# Binder mutations at a helical surface of FliS

The starting design was a 74-residue minibinder, modelled with its second and third helices against the flagellar export chaperone FliS from a Chloroflexota bacterium. All structures and binding outcomes described here were computed predictions, not experimental measurements.

Target: MAPVPYYAYARAQATTSSQAELAVLLYRGAVRFAAKARIQLSSRDLEGTHKSLLRAQEVLVELMIGFKPGSDQFSQDLFGLHNYIYERLYEANIRKDVAPLDEALRHLRELLETWESISLPPSARPAAASVVSIDRHC

Starting design: LEEFRALLARLHEVYKKLMAKGHMNEAATVARLIAMFESDGKELEAGGTESEIKELTDFLKAIVEFFEKFLANN

Computed backbone of the complex, before any changes:
Amino acid sequence: MAPVPYYAYARAQATTSSQAELAVLLYRGAVRFAAKARIQLSSRDLEGTHKSLLRAQEVLVELMIGFKPGSDQFSQDLFGLHNYIYERLYEANIRKDVAPLDEALRHLRELLETWESISLPPSARPAAASVVSIDRHC
Amino acid sequence: LEEFRALLARLHEVYKKLMAKGHMNEAATVARLIAMFESDGKELEAGGTESEIKELTDFLKAIVEFFEKFLANN
Repeated sequence: MAPVPYYAYARAQATTSSQAELAVLLYRGAVRFAAKARIQLSSRDLEGTHKSLLRAQEVLVELMIGFKPGSDQFSQDLFGLHNYIYERLYEANIRKDVAPLDEALRHLRELLETWESISLPPSARPAAASVVSIDRHC
Repeated sequence: LEEFRALLARLHEVYKKLMAKGHMNEAATVARLIAMFESDGKELEAGGTESEIKELTDFLKAIVEFFEKFLANN
């Protein structure tokens, strides 16, 4: 299967490792809270489910603020995906329903894996060793 | 809980340093994160479990360490 071109574009947009590193931290937090909520829902801990989903939703709000839609297609698509995940988490919490929660988790785990691969050295080296010239400023 | 408060105090220091160096976008992000952690911390003081406190503390620690590293490099 071809790699996801959308995430390859995200890598080009986030030329600084600090921006990608922060995104990884935020996605990791959202996955942890949503995954905890899923376990809590399975054991009928509705109060815990509610708290964990609210925390996951708070992280999604931070992602949407941090990745504001601009004029480029990537920023608009990423914002739309973040908003969709937020809606899934919201519906999971309102309905206490595993189905939208599992859908949100799937997207969050995919995003986390993609952003982790961007912030880690690609099988070869850190970005400082990439073939892309960093001296556009001559 | 004491570790959480210490980390949150460190995040406040990070905010001040970001403002002083002119990193306004990062400072705005940290300000919103502070508000989030303060709100969640207040609820944990009211009735959080040790497991919930540890998870939030670990997340806060990662955030603080990220921005402290950012300041050291910028």

From binder helix 2, Arg32 lay against target Glu62 and Ile65, Met36 against target Glu58, and Asp40 against target Arg55. From helix 3, Phe59, Ala62, Ile63, Phe66 and Phe67 covered a largely hydrophobic stretch that included target Leu22, Leu25, Phe33 and Val59. Salt bridges joined binder Arg32, Glu55 and Lys69 to target Glu62, Lys36 and Glu21, respectively. Each variant mutated the incumbent, the best binder so far, and was compared with it.

(1) p.Arg32Phe was strongly disfavored by the calculation. The helix 2 arginine had both leaned on target Ile65 and paired with target Glu62. With phenylalanine, no reliable binding pose emerged, perhaps because a neutral ring could not replace that charge pair.

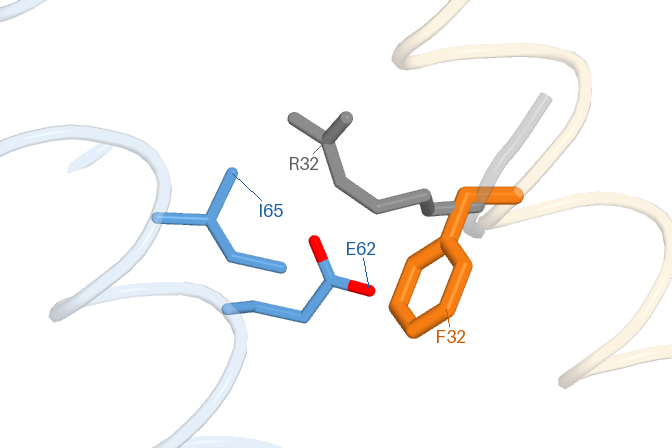
Binder p.Arg32Phe beside target Glu62 and Ile65, with the old side chain gray, the new one orange and target residues blue. Here and below, any dashes link polar atoms that lie close in one sampled model; the description keeps to bonds found in a majority of the models.

(2) The calculation strongly disfavored p.Phe59Ile. In helix 3, the ring had covered target Gly29, Phe33 and Val59, whereas the isoleucine variant could not be placed with confidence. Glycine leaves room on a helix surface, which a shorter, branched side chain probably filled poorly.

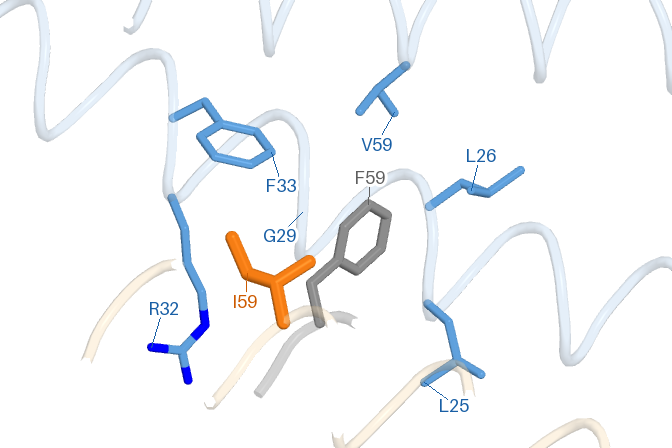
p.Phe59Ile near target Gly29, Phe33 and Val59.

(3) p.Thr29Tyr was strongly favored and became the incumbent. Threonine had made no lasting target contact from helix 2. Tyrosine reached target Glu62, Ile65 and Gly66 and hydrogen-bonded to the Glu62 backbone, so its length plausibly recruited unused surface. Binder Leu44, Ser51 and Phe59 also gained contacts with target Arg55, Lys36 and Leu26, respectively, while binder Ile63 left target Leu25.

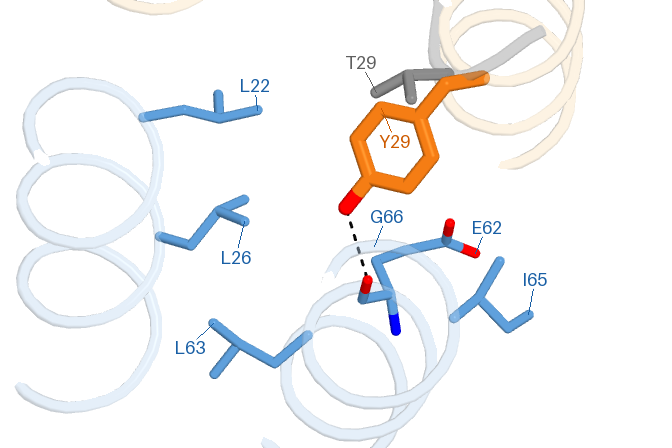
p.Thr29Tyr near target Glu62, Ile65 and Gly66.

(4) With p.Tyr29Phe, the result was strongly disfavored. Removing the hydroxyl eliminated the backbone hydrogen bond, and the ring exchanged target Ile65 and Gly66 for Leu22 and Leu26 while still touching Glu62. Binder Asp40 gained a salt bridge to target Arg55. In this background, the hydroxyl may have helped position the ring.

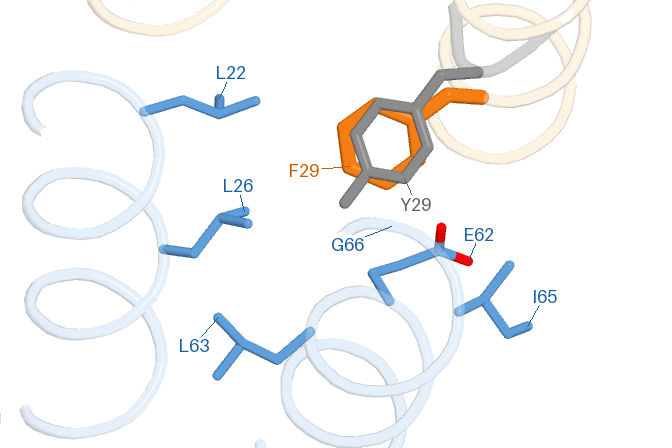
p.Tyr29Phe among target Leu22, Leu26, Glu62, Ile65 and Gly66.

(5) p.Phe59Ile, now alongside Tyr29, was strongly disfavored. Phenylalanine had spanned target Leu26, Gly29, Phe33 and Val59, and its replacement again left the pose uncertain. Hydrophobicity alone apparently did not suffice here.

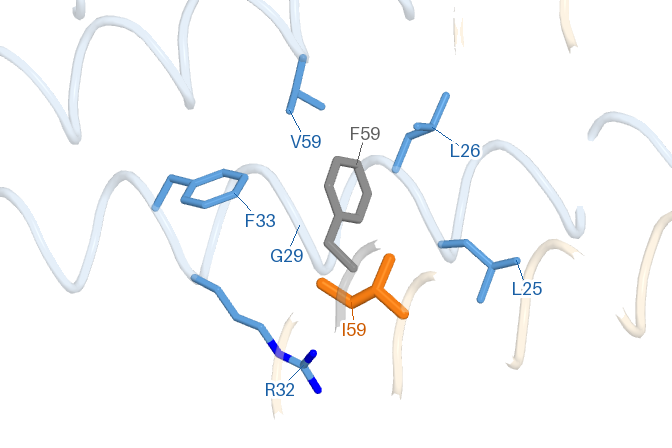
p.Phe59Ile near target Leu26, Gly29, Phe33 and Val59.

(6) The calculation heavily disfavored p.Glu43Tyr. In the incumbent, this helix 2 glutamate formed a salt bridge with target Arg55, but tyrosine found no stable partner. Binder Leu44 also lost contact with that arginine. Binder Asp40 paired with it instead, apparently without making up for the losses.

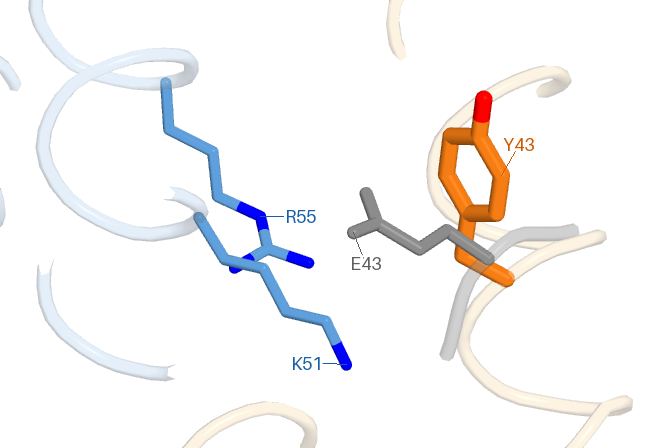
p.Glu43Tyr near target Lys51 and Arg55.

(7) p.Asp40Trp was favored and carried forward. The helix 2 aspartate had touched target Arg55 but sat near the like charge of target Glu58. Tryptophan lay against target Phe33, Arg55 and Glu58 and hydrogen-bonded to Glu58, probably relieving repulsion while burying more surface. Binder Glu52 gained a salt bridge to target Arg55, and binder Leu56 replaced Leu44 against it. Binder Glu55 shifted its packing from target Lys36 to Phe33, and binder Ser51 lost its hydrogen bond to Lys36.

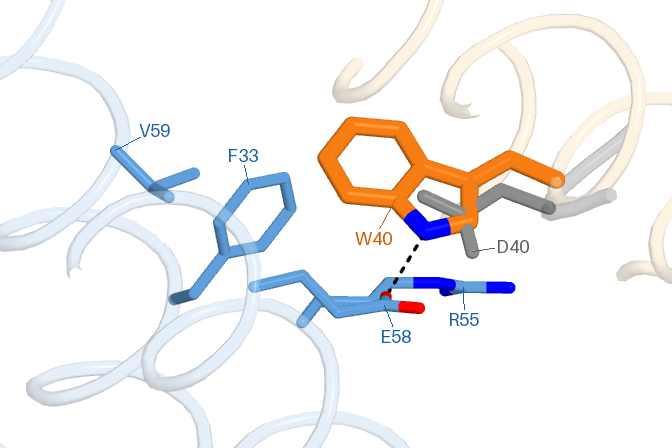
p.Asp40Trp near target Phe33, Arg55 and Glu58.

(8) p.Glu55Asp was neither favored nor disfavored. The shorter helix 3 acid kept the salt bridge to target Lys36 and added one to target Arg32, but lost target Phe33. Binder Ser51 regained its hydrogen bond, while binder Lys54 approached the like charge of target Arg32. Gains and losses may have cancelled.

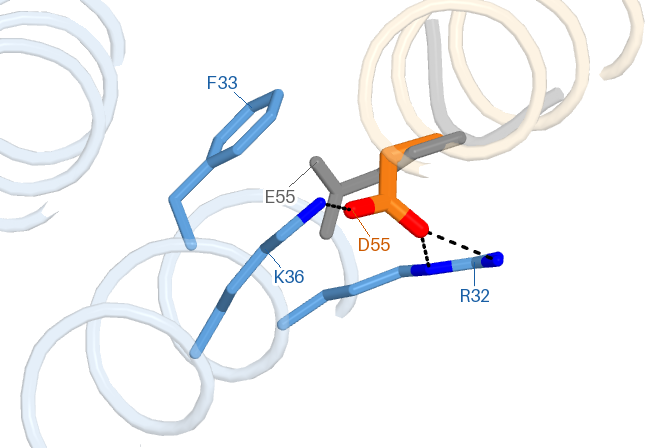
p.Glu55Asp near target Arg32, Phe33 and Lys36.

(9) The calculation was indifferent to p.Ser51Asp. Serine in helix 3 had only grazed target Lys36, whereas aspartate formed a salt bridge with it. That lysine already had binder Glu55 as a partner, so another acid perhaps added little.

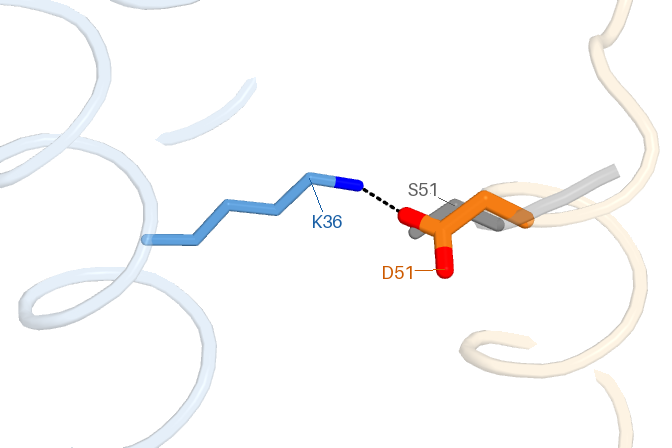
p.Ser51Asp beside target Lys36.

(10) p.Glu55Gln made no appreciable difference. The neutral amide gave up the salt bridge to target Lys36, stayed against target Phe33 and hydrogen-bonded to the backbone of target Arg32. Together with the aspartate variant, this suggested that several polar arrangements served equally well.

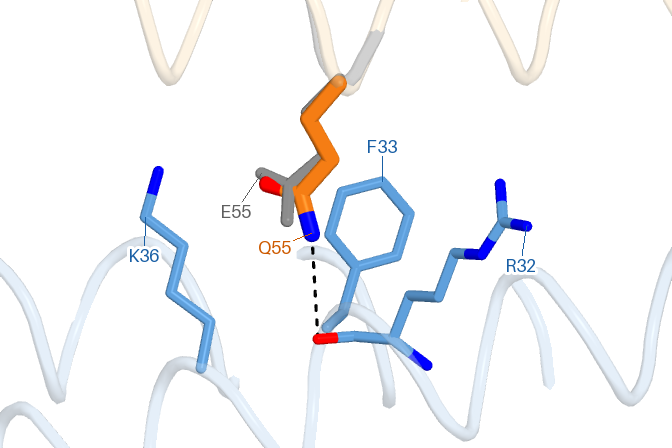
p.Glu55Gln near target Arg32, Phe33 and Lys36.

(11) The calculation favored p.Leu1Met, which became the incumbent. Neither residue, in the loop at the binder's N terminus, made persistent contact with FliS. The contacts did not explain the gain.

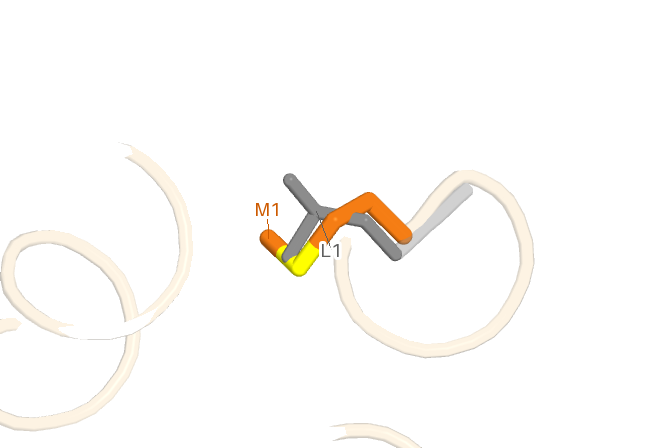
p.Leu1Met, with no target residue close enough to be drawn.

(12) p.Phe66Leu was neutral. Leucine in helix 3 lost the ring's contact with target Ser18 but retained Glu21, Leu22 and Leu25, while binder Trp40 additionally reached target Val59. A smaller hydrophobic side chain seemed to cover this patch adequately.

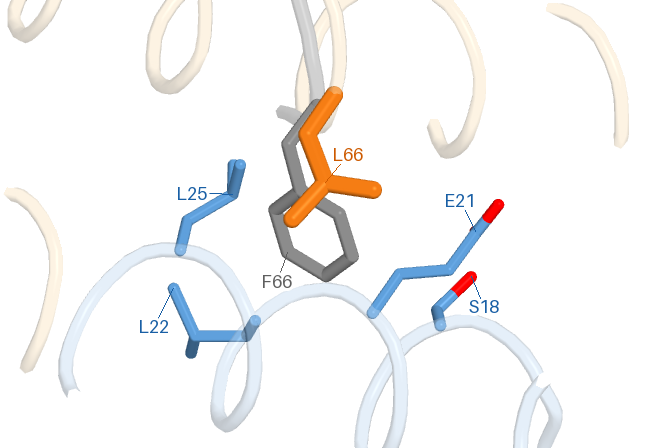
p.Phe66Leu near target Ser18, Glu21, Leu22 and Leu25.

(13) No preference emerged for p.Phe70Leu. Both side chains, near the end of helix 3, merely brushed target Ser18, so there was probably little to lose.

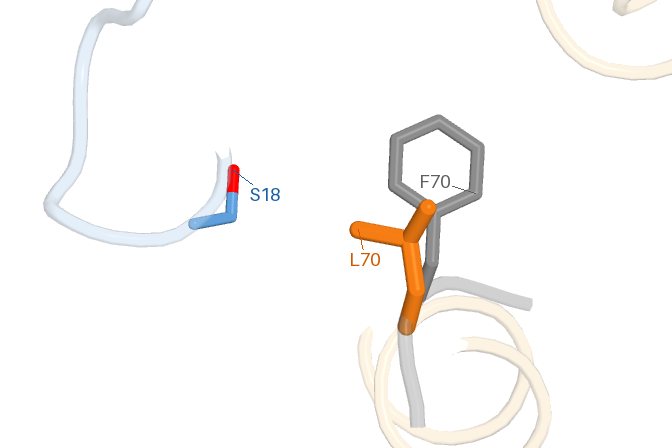
p.Phe70Leu beside target Ser18.

(14) p.Phe70His left the prediction essentially unchanged. The more polar ring had the same marginal contact with target Ser18, consistent with a position at the rim of the interface.

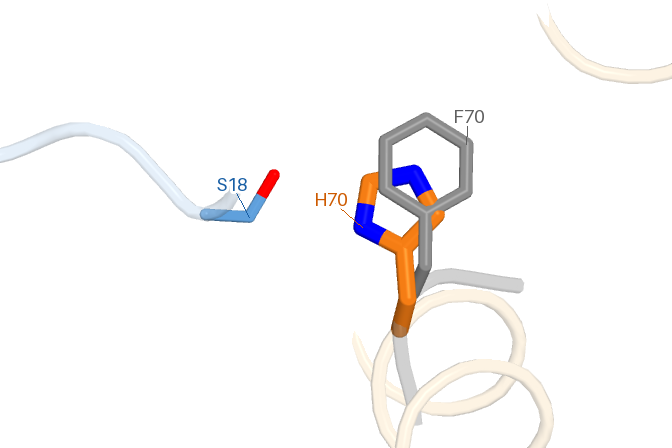
p.Phe70His beside target Ser18.

(15) p.Ile63Leu came out level with the incumbent. Both isomers rested against target Leu25 from helix 3, suggesting that this hydrophobic contact was insensitive to branching.

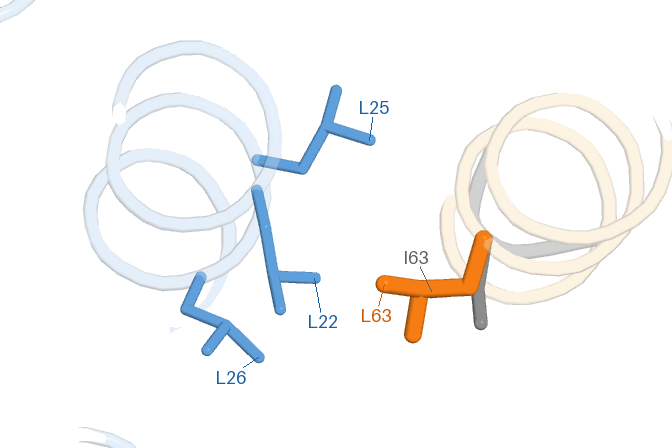
p.Ile63Leu near target Leu22, Leu25 and Leu26.

(16) p.Tyr29Phe, now with Trp40 and Met1 present, was neither favored nor disfavored. The hydrogen bond to the target Glu62 backbone disappeared again, and the ring traded target Ile65 for Leu26 while keeping Leu22, Glu62 and, this time, Gly66. The contrast with variant 4 showed that the hydroxyl's value depended on the background. The more extensive interface around Trp40 may have made it dispensable, although the two intervening mutations were not tested separately for this effect.

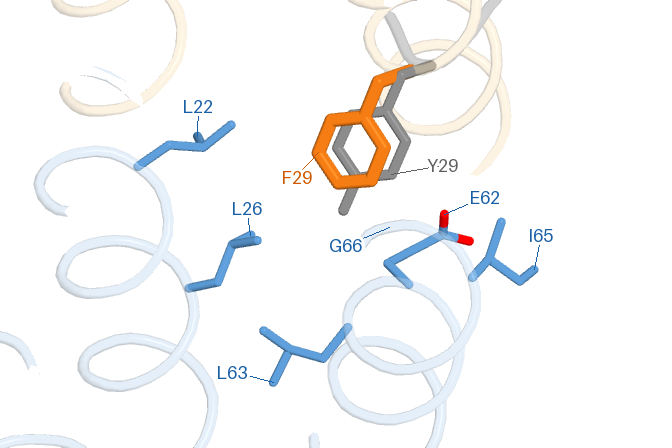
p.Tyr29Phe among target Leu22, Leu26, Glu62, Ile65 and Gly66.

(17) The calculation showed no preference for p.Lys69Tyr. The helix 3 lysine's salt bridge to target Glu21 was lost, and tyrosine established no steady contact. That peripheral charge pair apparently contributed little.

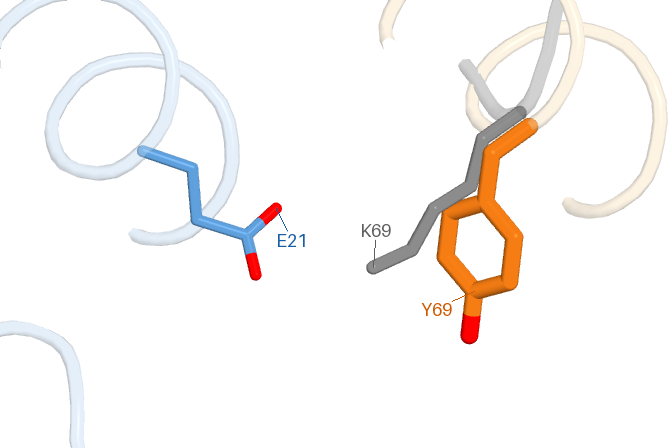
p.Lys69Tyr beside target Glu21.

(18) p.Phe66His had a neutral outcome. Histidine preserved the contacts with target Ser18, Glu21, Leu22 and Leu25. Since leucine had also been tolerated, covering this patch seemed to require neither aromaticity nor strong hydrophobicity.

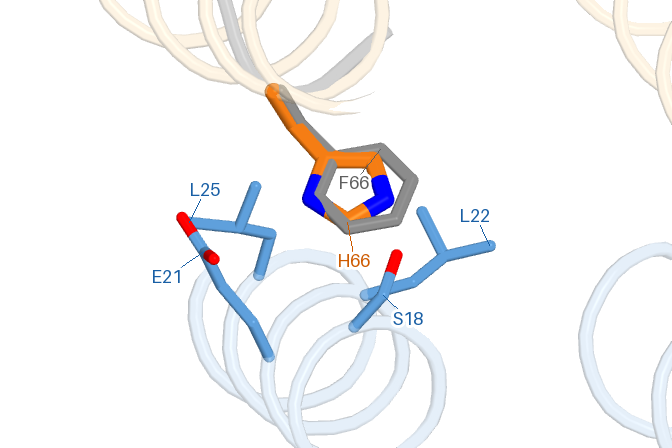
p.Phe66His near target Ser18, Glu21, Leu22 and Leu25.

The best design overall was variant 11, carrying p.Leu1Met/p.Thr29Tyr/p.Asp40Trp. It was strongly favored over the starting design, and its interface was predicted with confidence.

Final design: MEEFRALLARLHEVYKKLMAKGHMNEAAYVARLIAMFESWGKELEAGGTESEIKELTDFLKAIVEFFEKFLANN

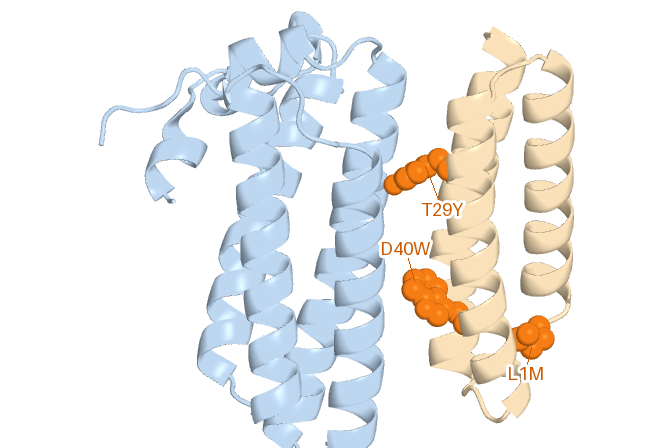
The final complex, with the target pale blue, the binder pale orange and side chains that differ from the start shown as orange spheres.

Against this FliS surface, the predictions favored large aromatic side chains at three binder positions: Phe59 over target Leu26, Gly29, Phe33 and Val59; Tyr29 beside target Glu62, Ile65 and Gly66; and Trp40 against target Phe33, Arg55 and Glu58. Tyrosine was the safer choice at 29, since phenylalanine matched it in only one of two backgrounds. The predictions also favored keeping binder Arg32 opposite target Glu62 and binder Glu43 opposite target Arg55. Met1 was preferred for reasons the contacts did not reveal.

Elsewhere there was more latitude. Binder positions 51 and 55 accepted the polar alternatives tested, 63 accepted leucine, 66 and 70 accepted leucine or histidine, and 69 did without its charge. Extra salt bridges to target Arg32 or Lys36 brought no predicted benefit. The choices to avoid, according to the calculation, were isoleucine at binder position 59, phenylalanine at 32, tyrosine at 43, and a return to threonine at 29 or to aspartate at 40, next to target Glu58.